Substitutions in an antibody Fv modelled against a bacterial DUF4258 domain-containing protein

Target sequence: MDYRLTRHAIEGLGERSIPLQLVEMVLADPEQQFEEDGLMVYQSRFEGTQGKTYLLRVFVNTAVSPARVVTVYRTSKLNKYWR

Starting Fv: VH: QVQLVQSGAEVKKPGSSVKVSCKASGGSSDYGIFGWVRQAPGQGLEWVGSVTLLFSTPNYARKFQGRVTITADKSSNIAYMELTSLRFEDTAVYYCARLELFLRPSEDPKLYFTMDVWGQGTTVTVSS VL: QSALTQPPSASGSPGQSVTISCTGTYNDVDDGFFVSWYQQHAGKVPKLMIFEDRKGSSGVPDRFSGSKSGNTASLTVSGLQAEDEADYYCSSSDLSRGRGVFGGGTKLTVL

Folding the sequences together gives this model.
């Protein structure tokens, strides 16, 4: 299943140094997935440098084909976003 | 609606360098990731390269490694391709194109592209 | 240096169908062979016609279609018209591995 990457998603990955492999892992086997504001959110925890836990959140428009990755970011605010 | 406008034709001597520009304008707010393709007279299309922040190293075709530098200025929506140590066989039309990127998930994920918008081409002639 | 093989020429009469093949020679084509097709009229810039089985842009006629089986992608032009006379290039890319290749091109002649 192919995903189109929006320019916003590509720029975010580059600016935030998010590895493409991490995005693939989250899309293939997310710890959590749910709808938020009309987009499907795929998210998983991962361990960053120095052992800190982050959440990678991948926002996908699944109403189009191929599905479109709109935004990707990581956050340390697990209490806010973890469901 | 997006247009790519390239710099004008160049005549260069062997051993010199050329820098071609490509400016995006029009309807998209995204200025895009640009790729470069060349076509020698009477020949087919040939990938030159691209660059993106997504990777630590540029995506240059092997035959151009060490001679090509591709850059982009986000603020002006201009991409550049510089080719050094020019040879007679570098005589070609050089196109810029906007890349649309797609992710194919797998254990070894692949990021691939199409070239959906093309510039008008810049003729570079290498002549003594 | 292309790993994609196309026939150098193809032809058909108006109204007929023509299929142009594009065959990869490497394991890149197992489950991840991505193909796009470009049309180039003489003296003009290339135009994206098809990527995988989808139209590349608005204005691509429905008579153009793409398919893929194993290592081979096919561009089919049905209802052939005089304006379809052009060079056609397949392309496959893998940006994460620094690969972008074109086939050698197929000159389509409308008889």
């Amino acid at each position: 299943m192919d995903y189109r990457l929006t320019r916003h998603a590509i720029e975010g990955l580059g600016e935030r140094s998010i590895p493409l492999q991490l995005v693939e892992m989250v899309l293939a086997d997310p710890e959590q997935q749910f709808e938020e504001d009309g987009l499907m959110v795929y998210q998983s925890r991962f361990e960053g440098t120095q052992g800190k836990t982050y959440l990678l959140r991948v926002f996908v428009n699944t109403a189009v084909s191929p599905a479109r990755v709109v935004t990707v970011y990581r956050t340390s605010k697990l209490n806010k976003y973890w469901r | 609606q997006v247009q790519l406008v390239q710099s004008g034709a160049e005549v260069k001597k062997p051993g010199s360098s050329v820098k071609v520009s490509c400016k995006a304008s029009g309807g998209s707010s995204d200025y895009g990731i640009f790729g470069w393709v060349r076509q020698a007279p009477g020949q087919g299309l040939e990938w030159v390269g691209s660059v993106t922040l997504l990777f630590s190293t540029p995506n240059y075709a092997r035959k151009f490694q060490g001679r090509v530098t591709i850059t982009a200025d986000k603020s002006s929506n201009i991409a550049y391709m510089e080719l050094t140590s020019l040879r007679f066989e570098d005589t070609a039309v050089y196109y810029c194109a906007r890349l649309e990127l797609f992710l194919r998930p797998s254990e070894d994920p692949k990021l691939y592209f199409t070239m959906d918008v093309w510039g008008q081409g810049t003729t570079v002639t290498v002549s003594s | 240096q292309s790993a994609l093989t196309q026939p150098p020429s193809a032809s058909g009469s108006p109204g007929q169908s023509v299929t142009i093949s594009c065959t990869g020679t490497y394991n890149d084509v197992d489950d991840g062979f991505f193909v796009s097709w470009y049309q180039q009229h003489a003296g003009k810039v290339p135009k994206l016609m098809i990527f995988e089985d989808r139209k590349g842009s608005s204005g691509v006629p429905d008579r153009f279609s793409g398919s893929k089986s194993g290592n081979t992608a096919s561009l089919t032009v049905s209802g052939l018209q005089a304006e379809d006379e052009a060079d056609y290039y397949c392309s496959s890319s893998d940006l994460s591995r620094g690969r972008g290749v074109f086939g050698g091109g197929t000159k389509l002649t409308v008889l």

The site comprises the target's N-terminal strand (Met1 to Leu5), helical residues from Arg7 to Ala28, and the loop residues Ser65 and Pro66. Antibody residues are marked HC (heavy chain) or LC (light chain) and numbered sequentially along each chain; unmarked residues belong to the target. All structures and effects are model predictions, untested by experiment.

In the starting Fv, the first running best, CDR-H3 lies along the strand, with backbone hydrogen bonds from HC Leu101 to Leu5 and from HC Leu103 to Tyr3. Salt bridges join HC Glu100 to Arg4 and HC Arg104 to Asp2.

Design 1, HC p.Phe102Tyr with HC p.Pro105Gly, seems to hurt predicted binding severely. In the running best, HC Phe102 packs against Arg4 and Pro66, and HC Pro105 against Tyr3 and Glu24. The variant cannot be placed reliably. Glycine may cost both packing and loop rigidity, although the two substitutions are not separated.

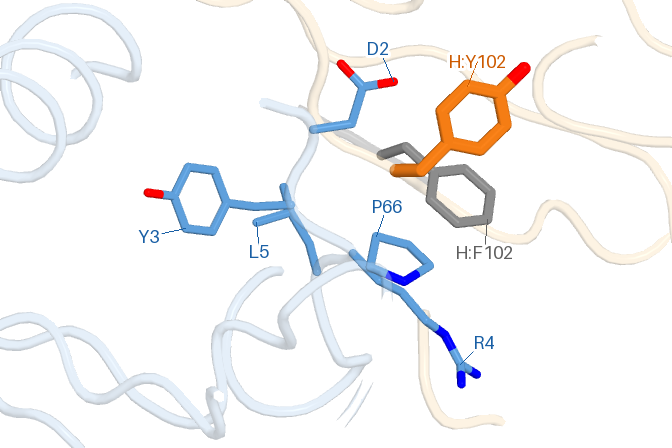
HC p.Phe102Tyr overlaid on the earlier pose near Arg4 and Pro66, with the old side chain gray, the new one orange and target residues blue. Dashes in these pictures mark polar contacts in a single prediction; a bond that most other predictions lack is treated as absent in the text.

Design 2, HC p.Gly32Glu with HC p.Arg104Asn, is predicted to strongly disfavor complex formation. No dependable binding mode emerges. Neutral asparagine cannot reproduce the salt bridge from HC Arg104 to Asp2, a plausible cost, while glutamate adds bulk and charge where HC Gly32 only grazes Arg7.

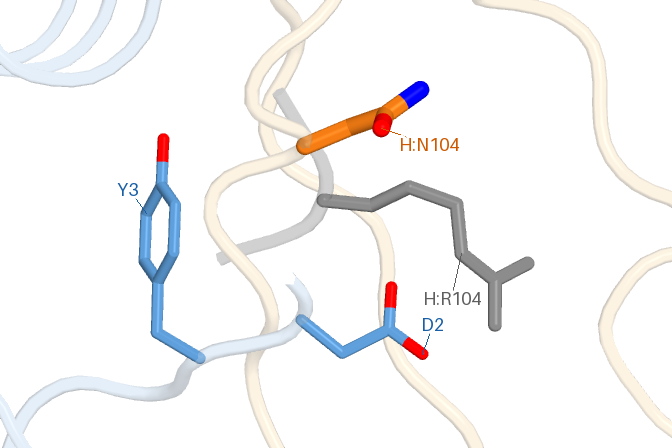
HC p.Arg104Asn with Asp2 and Tyr3.

Design 3, HC p.Leu53Lys with HC p.Leu111Val, renders the Fv less potent at binding in the model. HC position 53, in CDR-H2, trades a glancing contact with Gly14 for equally faint ones with Glu11 and Glu15. The shorter HC Val111 keeps Leu20 but no longer reaches Leu5, which may weaken hydrophobic packing. HC Ser106 also loses its hydrogen bond to Glu24, while LC Phe51 gains contact with Pro66.

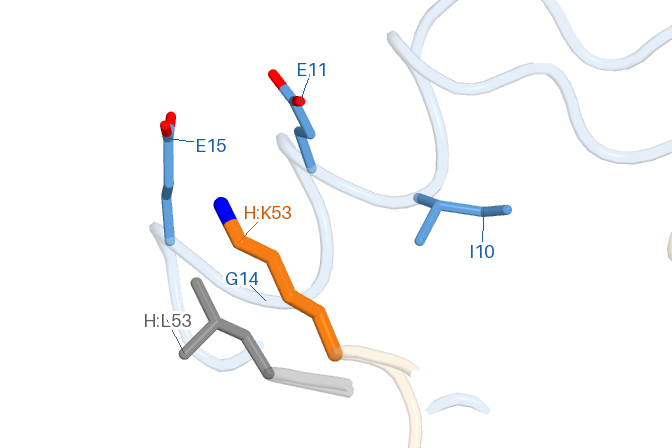
HC p.Leu53Lys with Glu11, Gly14 and Glu15.

Design 4, HC p.Phe102Tyr with HC p.Tyr112Arg, is expected to associate less readily than the running best. The pose shifts: HC Tyr102 retains Arg4 but loses Pro66, as does LC Arg54, and HC Leu111 leaves Leu5. HC position 112 makes no lasting target contact with either side chain, so any effect there is probably indirect.

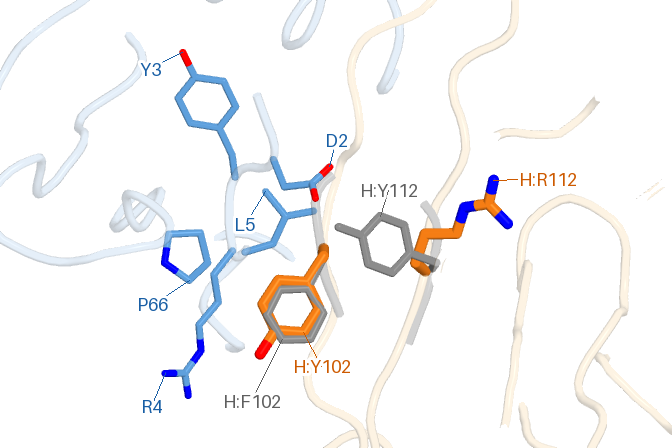
HC p.Phe102Tyr and HC p.Tyr112Arg, with Arg4 and Pro66 among the target residues drawn.

Design 5, HC p.Ile33Thr with HC p.Phe102Trp, greatly underperforms the running best in predicted binding. Its placement on the target is uncertain. Threonine offers less nonpolar surface than HC Ile33 presents to Ile10, and tryptophan may be too large for the space by Arg4 and Pro66.

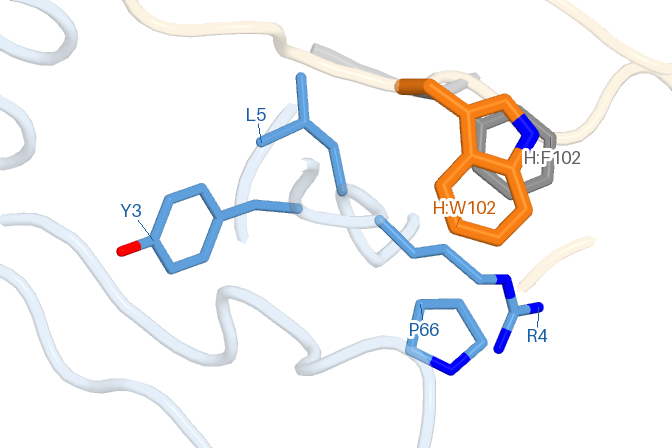
HC p.Phe102Trp with Arg4, Leu5 and Pro66.

Design 6, HC p.Leu103Phe with HC p.Arg104Thr, is a heavy loser in modelled binding. No convincing complex forms. HC Leu103 pairs with the Tyr3 backbone and packs against Leu20, where a rigid ring may fit poorly, and threonine again removes the charge facing Asp2.

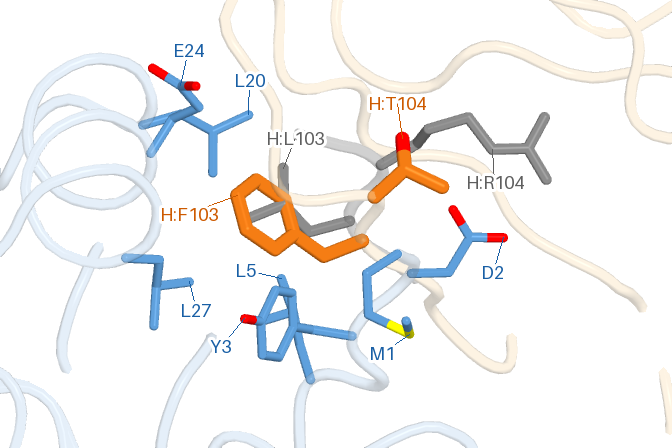
HC p.Leu103Phe and HC p.Arg104Thr overlaid on the earlier pose near Asp2, Tyr3 and Leu20.

Design 7, HC p.Gly32Tyr with HC p.Leu103Tyr, appears very damaging to predicted binding. The model again fails to settle on a pose, this time with HC Arg104 intact. That suggests an aromatic ring is unwelcome at HC position 103, though replacing the small HC Gly32 near Arg7 could also be responsible.

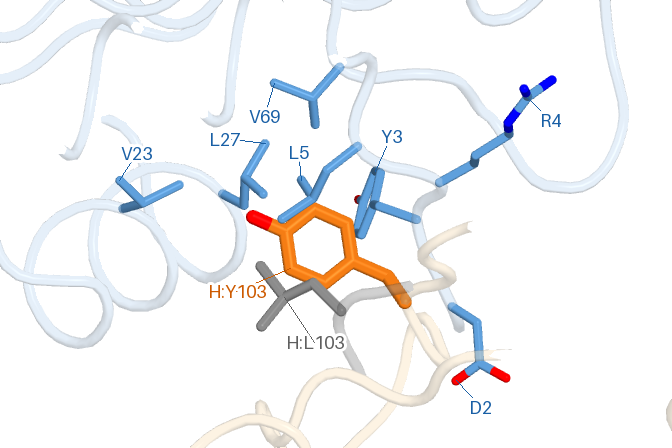
HC p.Leu103Tyr overlaid on the earlier pose near Tyr3, Leu5, Val23 and Leu27.

Design 8, HC p.Phe102Ser with HC p.Tyr112Val, likely disfavors complex formation, according to the model. The Fv adopts a different pose, in which neither new residue holds a target contact. Small, polar serine gives up the packing against Arg4 and Pro66, suggesting that the ring helps position CDR-H3.

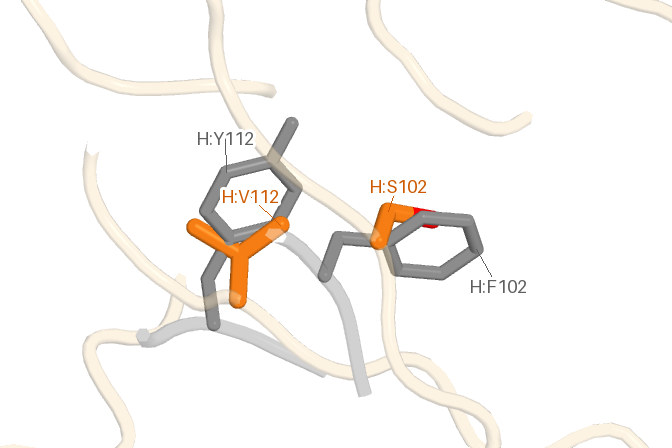
HC p.Phe102Ser and HC p.Tyr112Val, with the old binder overlaid on the new pose and no target residue near enough to draw.

Design 9, HC p.Ser56Gly with HC p.Phe102Tyr, is predicted to render the Fv far less potent at binding. No reliable pose is found. HC Ser56, in CDR-H2, has no persistent target contact to lose, and tyrosine adds only a hydroxyl to the ring by Arg4 and Pro66, so the contacts leave this large drop unexplained.

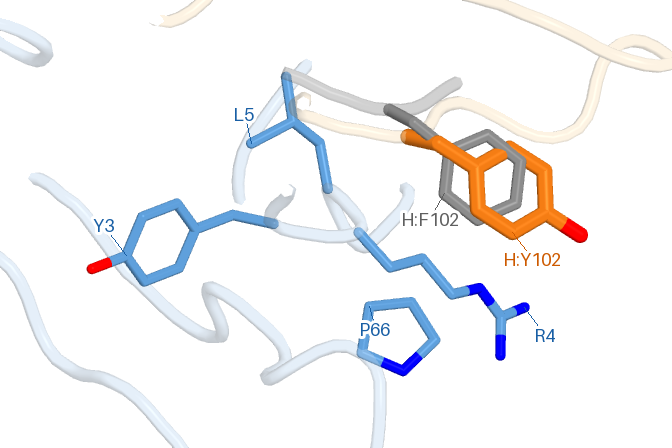
HC p.Phe102Tyr overlaid on the earlier pose near Tyr3, Arg4 and Pro66.

Design 10, HC p.Glu100Arg with HC p.Phe102Tyr, is computed to associate much less readily than the running best. The complex is poorly defined. Arginine puts a positive charge where HC Glu100 pairs with Arg4, so attraction plausibly becomes repulsion, right beside the altered ring.

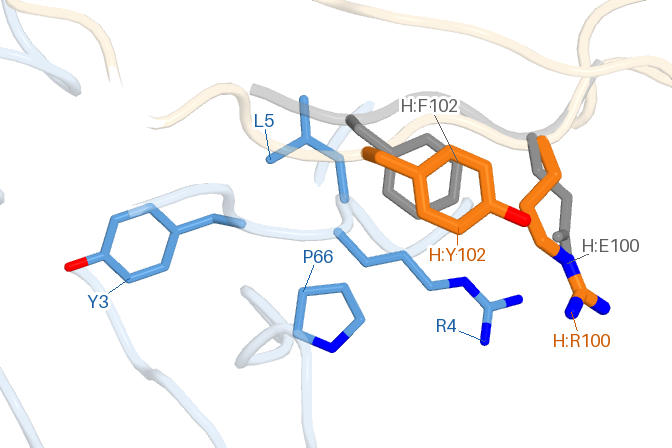
HC p.Glu100Arg and HC p.Phe102Tyr overlaid on the earlier pose near Arg4 and Pro66.

Design 11, HC p.Pro105Ile with LC p.Arg54Tyr, outperforms the running best in predicted binding. HC Ile105 keeps proline's contacts with Tyr3 and Glu24, extends to Leu27 and Ala28, and forms a backbone hydrogen bond with Met1. Unlike proline, isoleucine has a backbone NH, which may let the strand pairing lengthen while its side chain covers more of the helix. LC position 54, in CDR-L2, loses its contact with Pro66.

Elsewhere, HC Leu103 gains Glu24, while contacts lapse between HC Ser106 and Glu24, HC Pro109 and Gln21, and HC Leu111 and Leu5. The new contacts point to HC Ile105, but its effect is not isolated. Both substitutions are carried forward in the new running best.

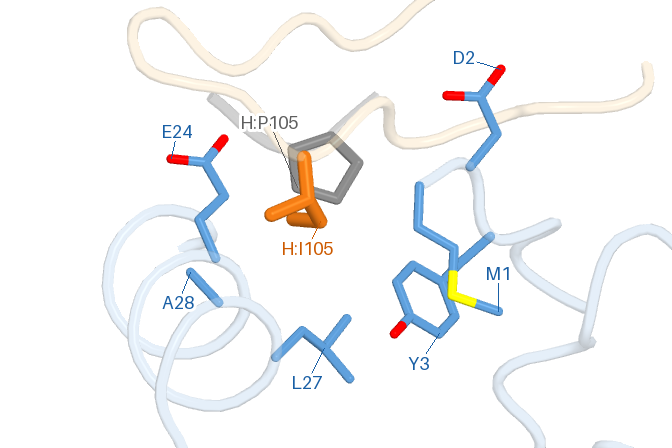
HC p.Pro105Ile with Met1, Tyr3, Glu24, Leu27 and Ala28.

Design 12, HC p.Glu100Gln with HC p.Phe102Tyr, loses badly to this running best in modelled binding. HC Tyr102 preserves the packing against Arg4 and Pro66. HC Gln100 still touches Arg4 and hydrogen-bonds to it, but the salt bridge is gone, suggesting that the charge itself matters. The framework residue HC Lys74 also switches its salt bridge from Glu15 to Glu11.

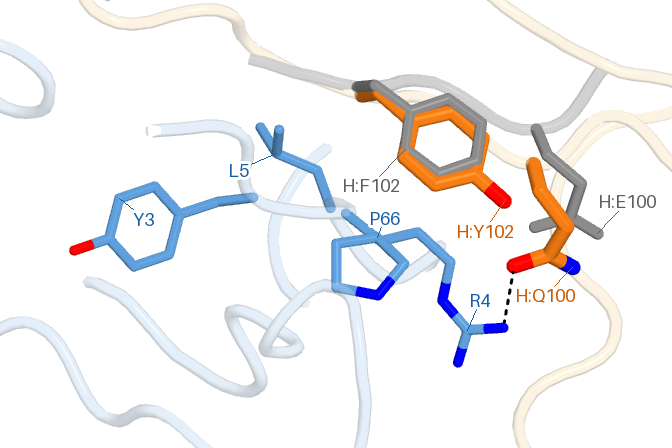
HC p.Glu100Gln and HC p.Phe102Tyr with Arg4 and Pro66.

Design 13, HC p.Tyr31Gln with HC p.Pro109Phe, seems to hurt predicted binding greatly. HC Tyr31, in CDR-H1, only brushes Arg7, and glutamine is similarly loose against Arg4, Leu5 and Arg7. HC Phe109 packs against Glu24 as proline does. These contacts do not account for the loss, which might reflect altered loop shape.

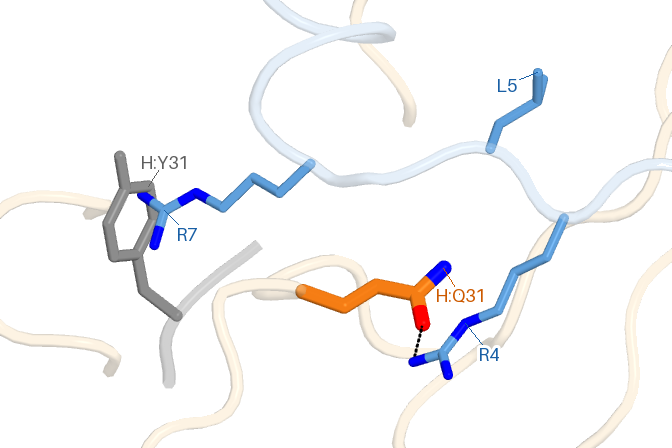
HC p.Tyr31Gln with Arg4, Leu5 and Arg7, the old binder overlaid on the new pose.

Design 14, HC p.Phe55Leu with HC p.Phe102Tyr, is predicted to favor complex formation. HC position 55, in CDR-H2, has no sustained target contact before or after, and HC Tyr102 packs against Arg4 and Pro66 just as phenylalanine does, so the gain has no evident source in the contacts. Tyrosine is apparently acceptable here, and its earlier poor showings may reflect the accompanying substitutions or the background. This design becomes the running best, with both substitutions retained.

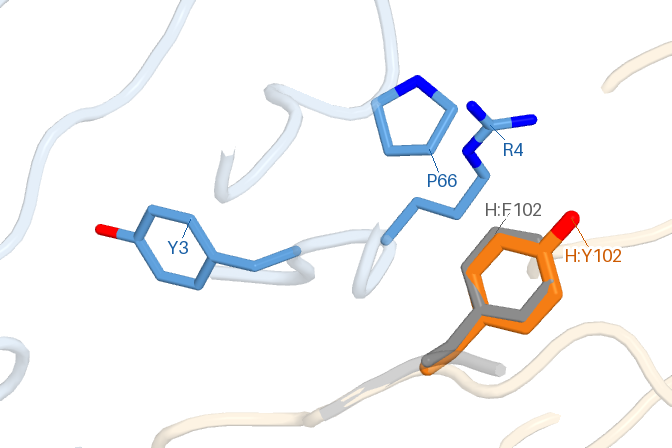
HC p.Phe102Tyr with Tyr3, Arg4 and Pro66.

Design 15, HC p.Tyr31Asn with HC p.Pro109Ala, makes the Fv a less potent binder in the model. In the current running best, HC Tyr31 packs against Glu11; the smaller asparagine loses this and merely skims Arg7. HC Ala109 keeps the Glu24 contact. As in design 13, either the missing aromatic ring or the loss of proline's rigidity could be responsible.

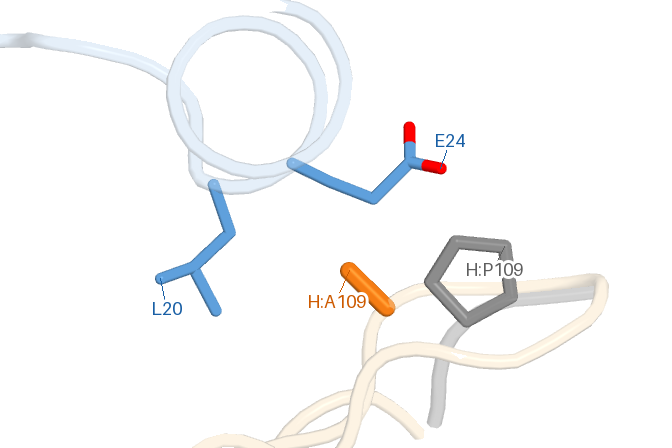
HC p.Pro109Ala with Leu20 and Glu24.

Design 16, HC p.Ser29Phe with HC p.Asp108Gly, is expected to associate less readily than the running best. HC position 29 loses a marginal contact with Arg7, HC position 108 stays clear of the target, and LC Phe34 newly packs against Asp2. These small changes offer no clear explanation, although glycine may loosen CDR-H3.

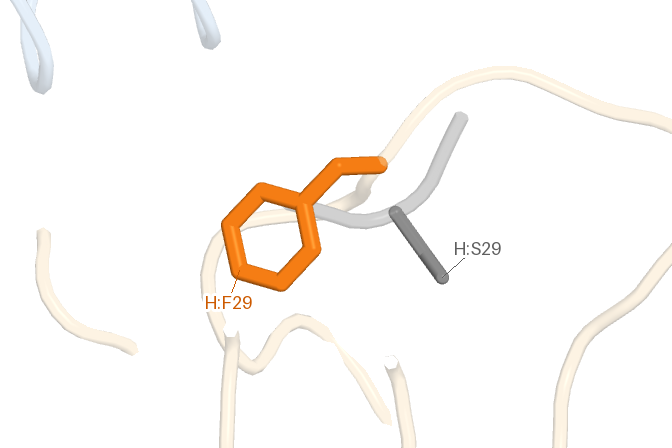
HC p.Ser29Phe, with the old binder overlaid on the new pose and no target residue near enough to draw.

Design 17, HC p.Pro58Ile with HC p.Glu100Gln, falls far short of the running best in predicted binding. The salt bridge to Arg4 dwindles to a faint contact, consistent with design 12. HC position 58 stays off the target, but its CDR-H2 neighbors rearrange: HC Leu54 moves from Leu13 to Glu11, and HC Leu55 meets Ile10 and Leu13. HC Arg98 also leaves Arg7, and relieving that like-charge pairing evidently does not compensate.

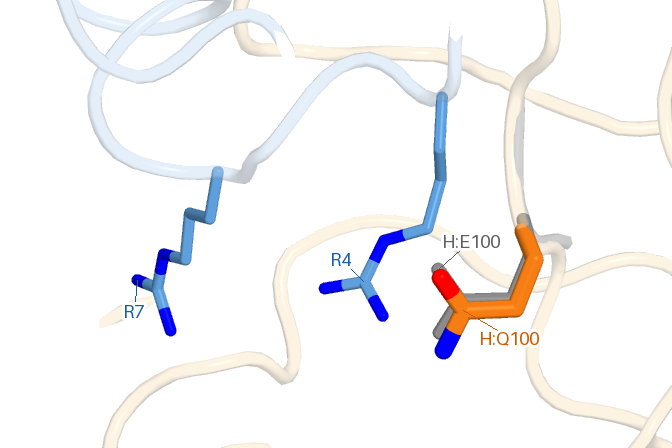
HC p.Glu100Gln with Arg4 and Arg7.

Design 18, HC p.Ser28Glu with HC p.Leu103Tyr, is a loser for predicted binding by a wide margin. The Fv finds no well-defined position. HC Ser28 only skirts Arg7, whereas HC Leu103 now packs against Leu5, Leu20 and Glu24 while pairing with Tyr3. Together with designs 6 and 7, this suggests that the site accommodates leucine better than an aromatic ring.

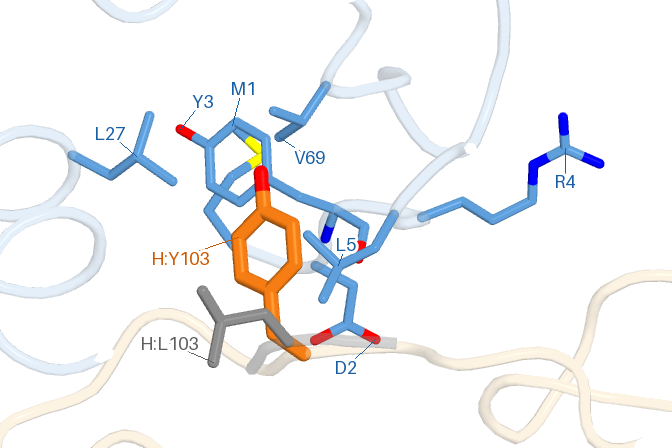
HC p.Leu103Tyr overlaid on the earlier pose near Tyr3, Leu5 and Leu27.

The best overall is design 14, which carries HC p.Phe55Leu, HC p.Phe102Tyr, HC p.Pro105Ile and LC p.Arg54Tyr. It is predicted to bind far better than the starting Fv, although its modelled interface is only moderately certain.

Final Fv: VH: QVQLVQSGAEVKKPGSSVKVSCKASGGSSDYGIFGWVRQAPGQGLEWVGSVTLLLSTPNYARKFQGRVTITADKSSNIAYMELTSLRFEDTAVYYCARLELYLRISEDPKLYFTMDVWGQGTTVTVSS VL: QSALTQPPSASGSPGQSVTISCTGTYNDVDDGFFVSWYQQHAGKVPKLMIFEDYKGSSGVPDRFSGSKSGNTASLTVSGLQAEDEADYYCSSSDLSRGRGVFGGGTKLTVL

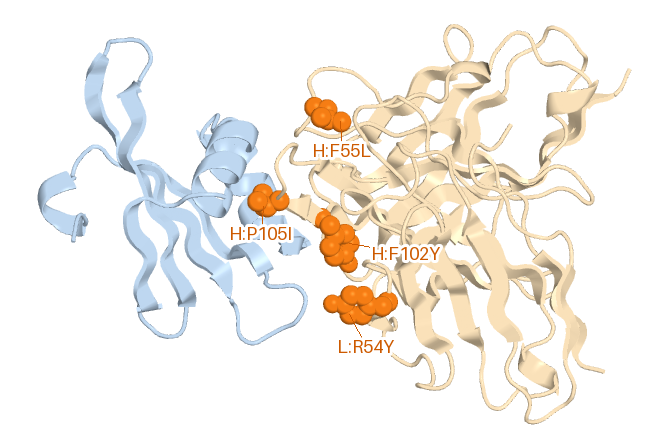
The final complex, with the target pale blue, the Fv pale orange and side chains that differ from the start as orange spheres.

For this target, the predictions favor a CDR-H3 that pairs its backbone with Leu5, Tyr3 and Met1 through HC positions 101, 103 and 105. They favor an acid at HC position 100 facing Arg4, arginine at HC position 104 facing Asp2, and phenylalanine or tyrosine at HC position 102 against Arg4 and Pro66. Aliphatic side chains suit the nonpolar surfaces: HC Leu103 and HC Leu111 against Leu20, HC Ile105 against Leu27 and Ala28, and HC Ile33 and HC Leu54 against Ile10.

The predictions argue against removing either charge, placing an aromatic ring at HC position 103, using serine or tryptophan at HC position 102 or glycine at HC position 105, and replacing HC Gly32 or the HC Tyr31 and HC Pro109 pair. Because every substitution is made alongside another, these preferences remain inferences, best supported where they recur, as at HC positions 100, 103 and 104.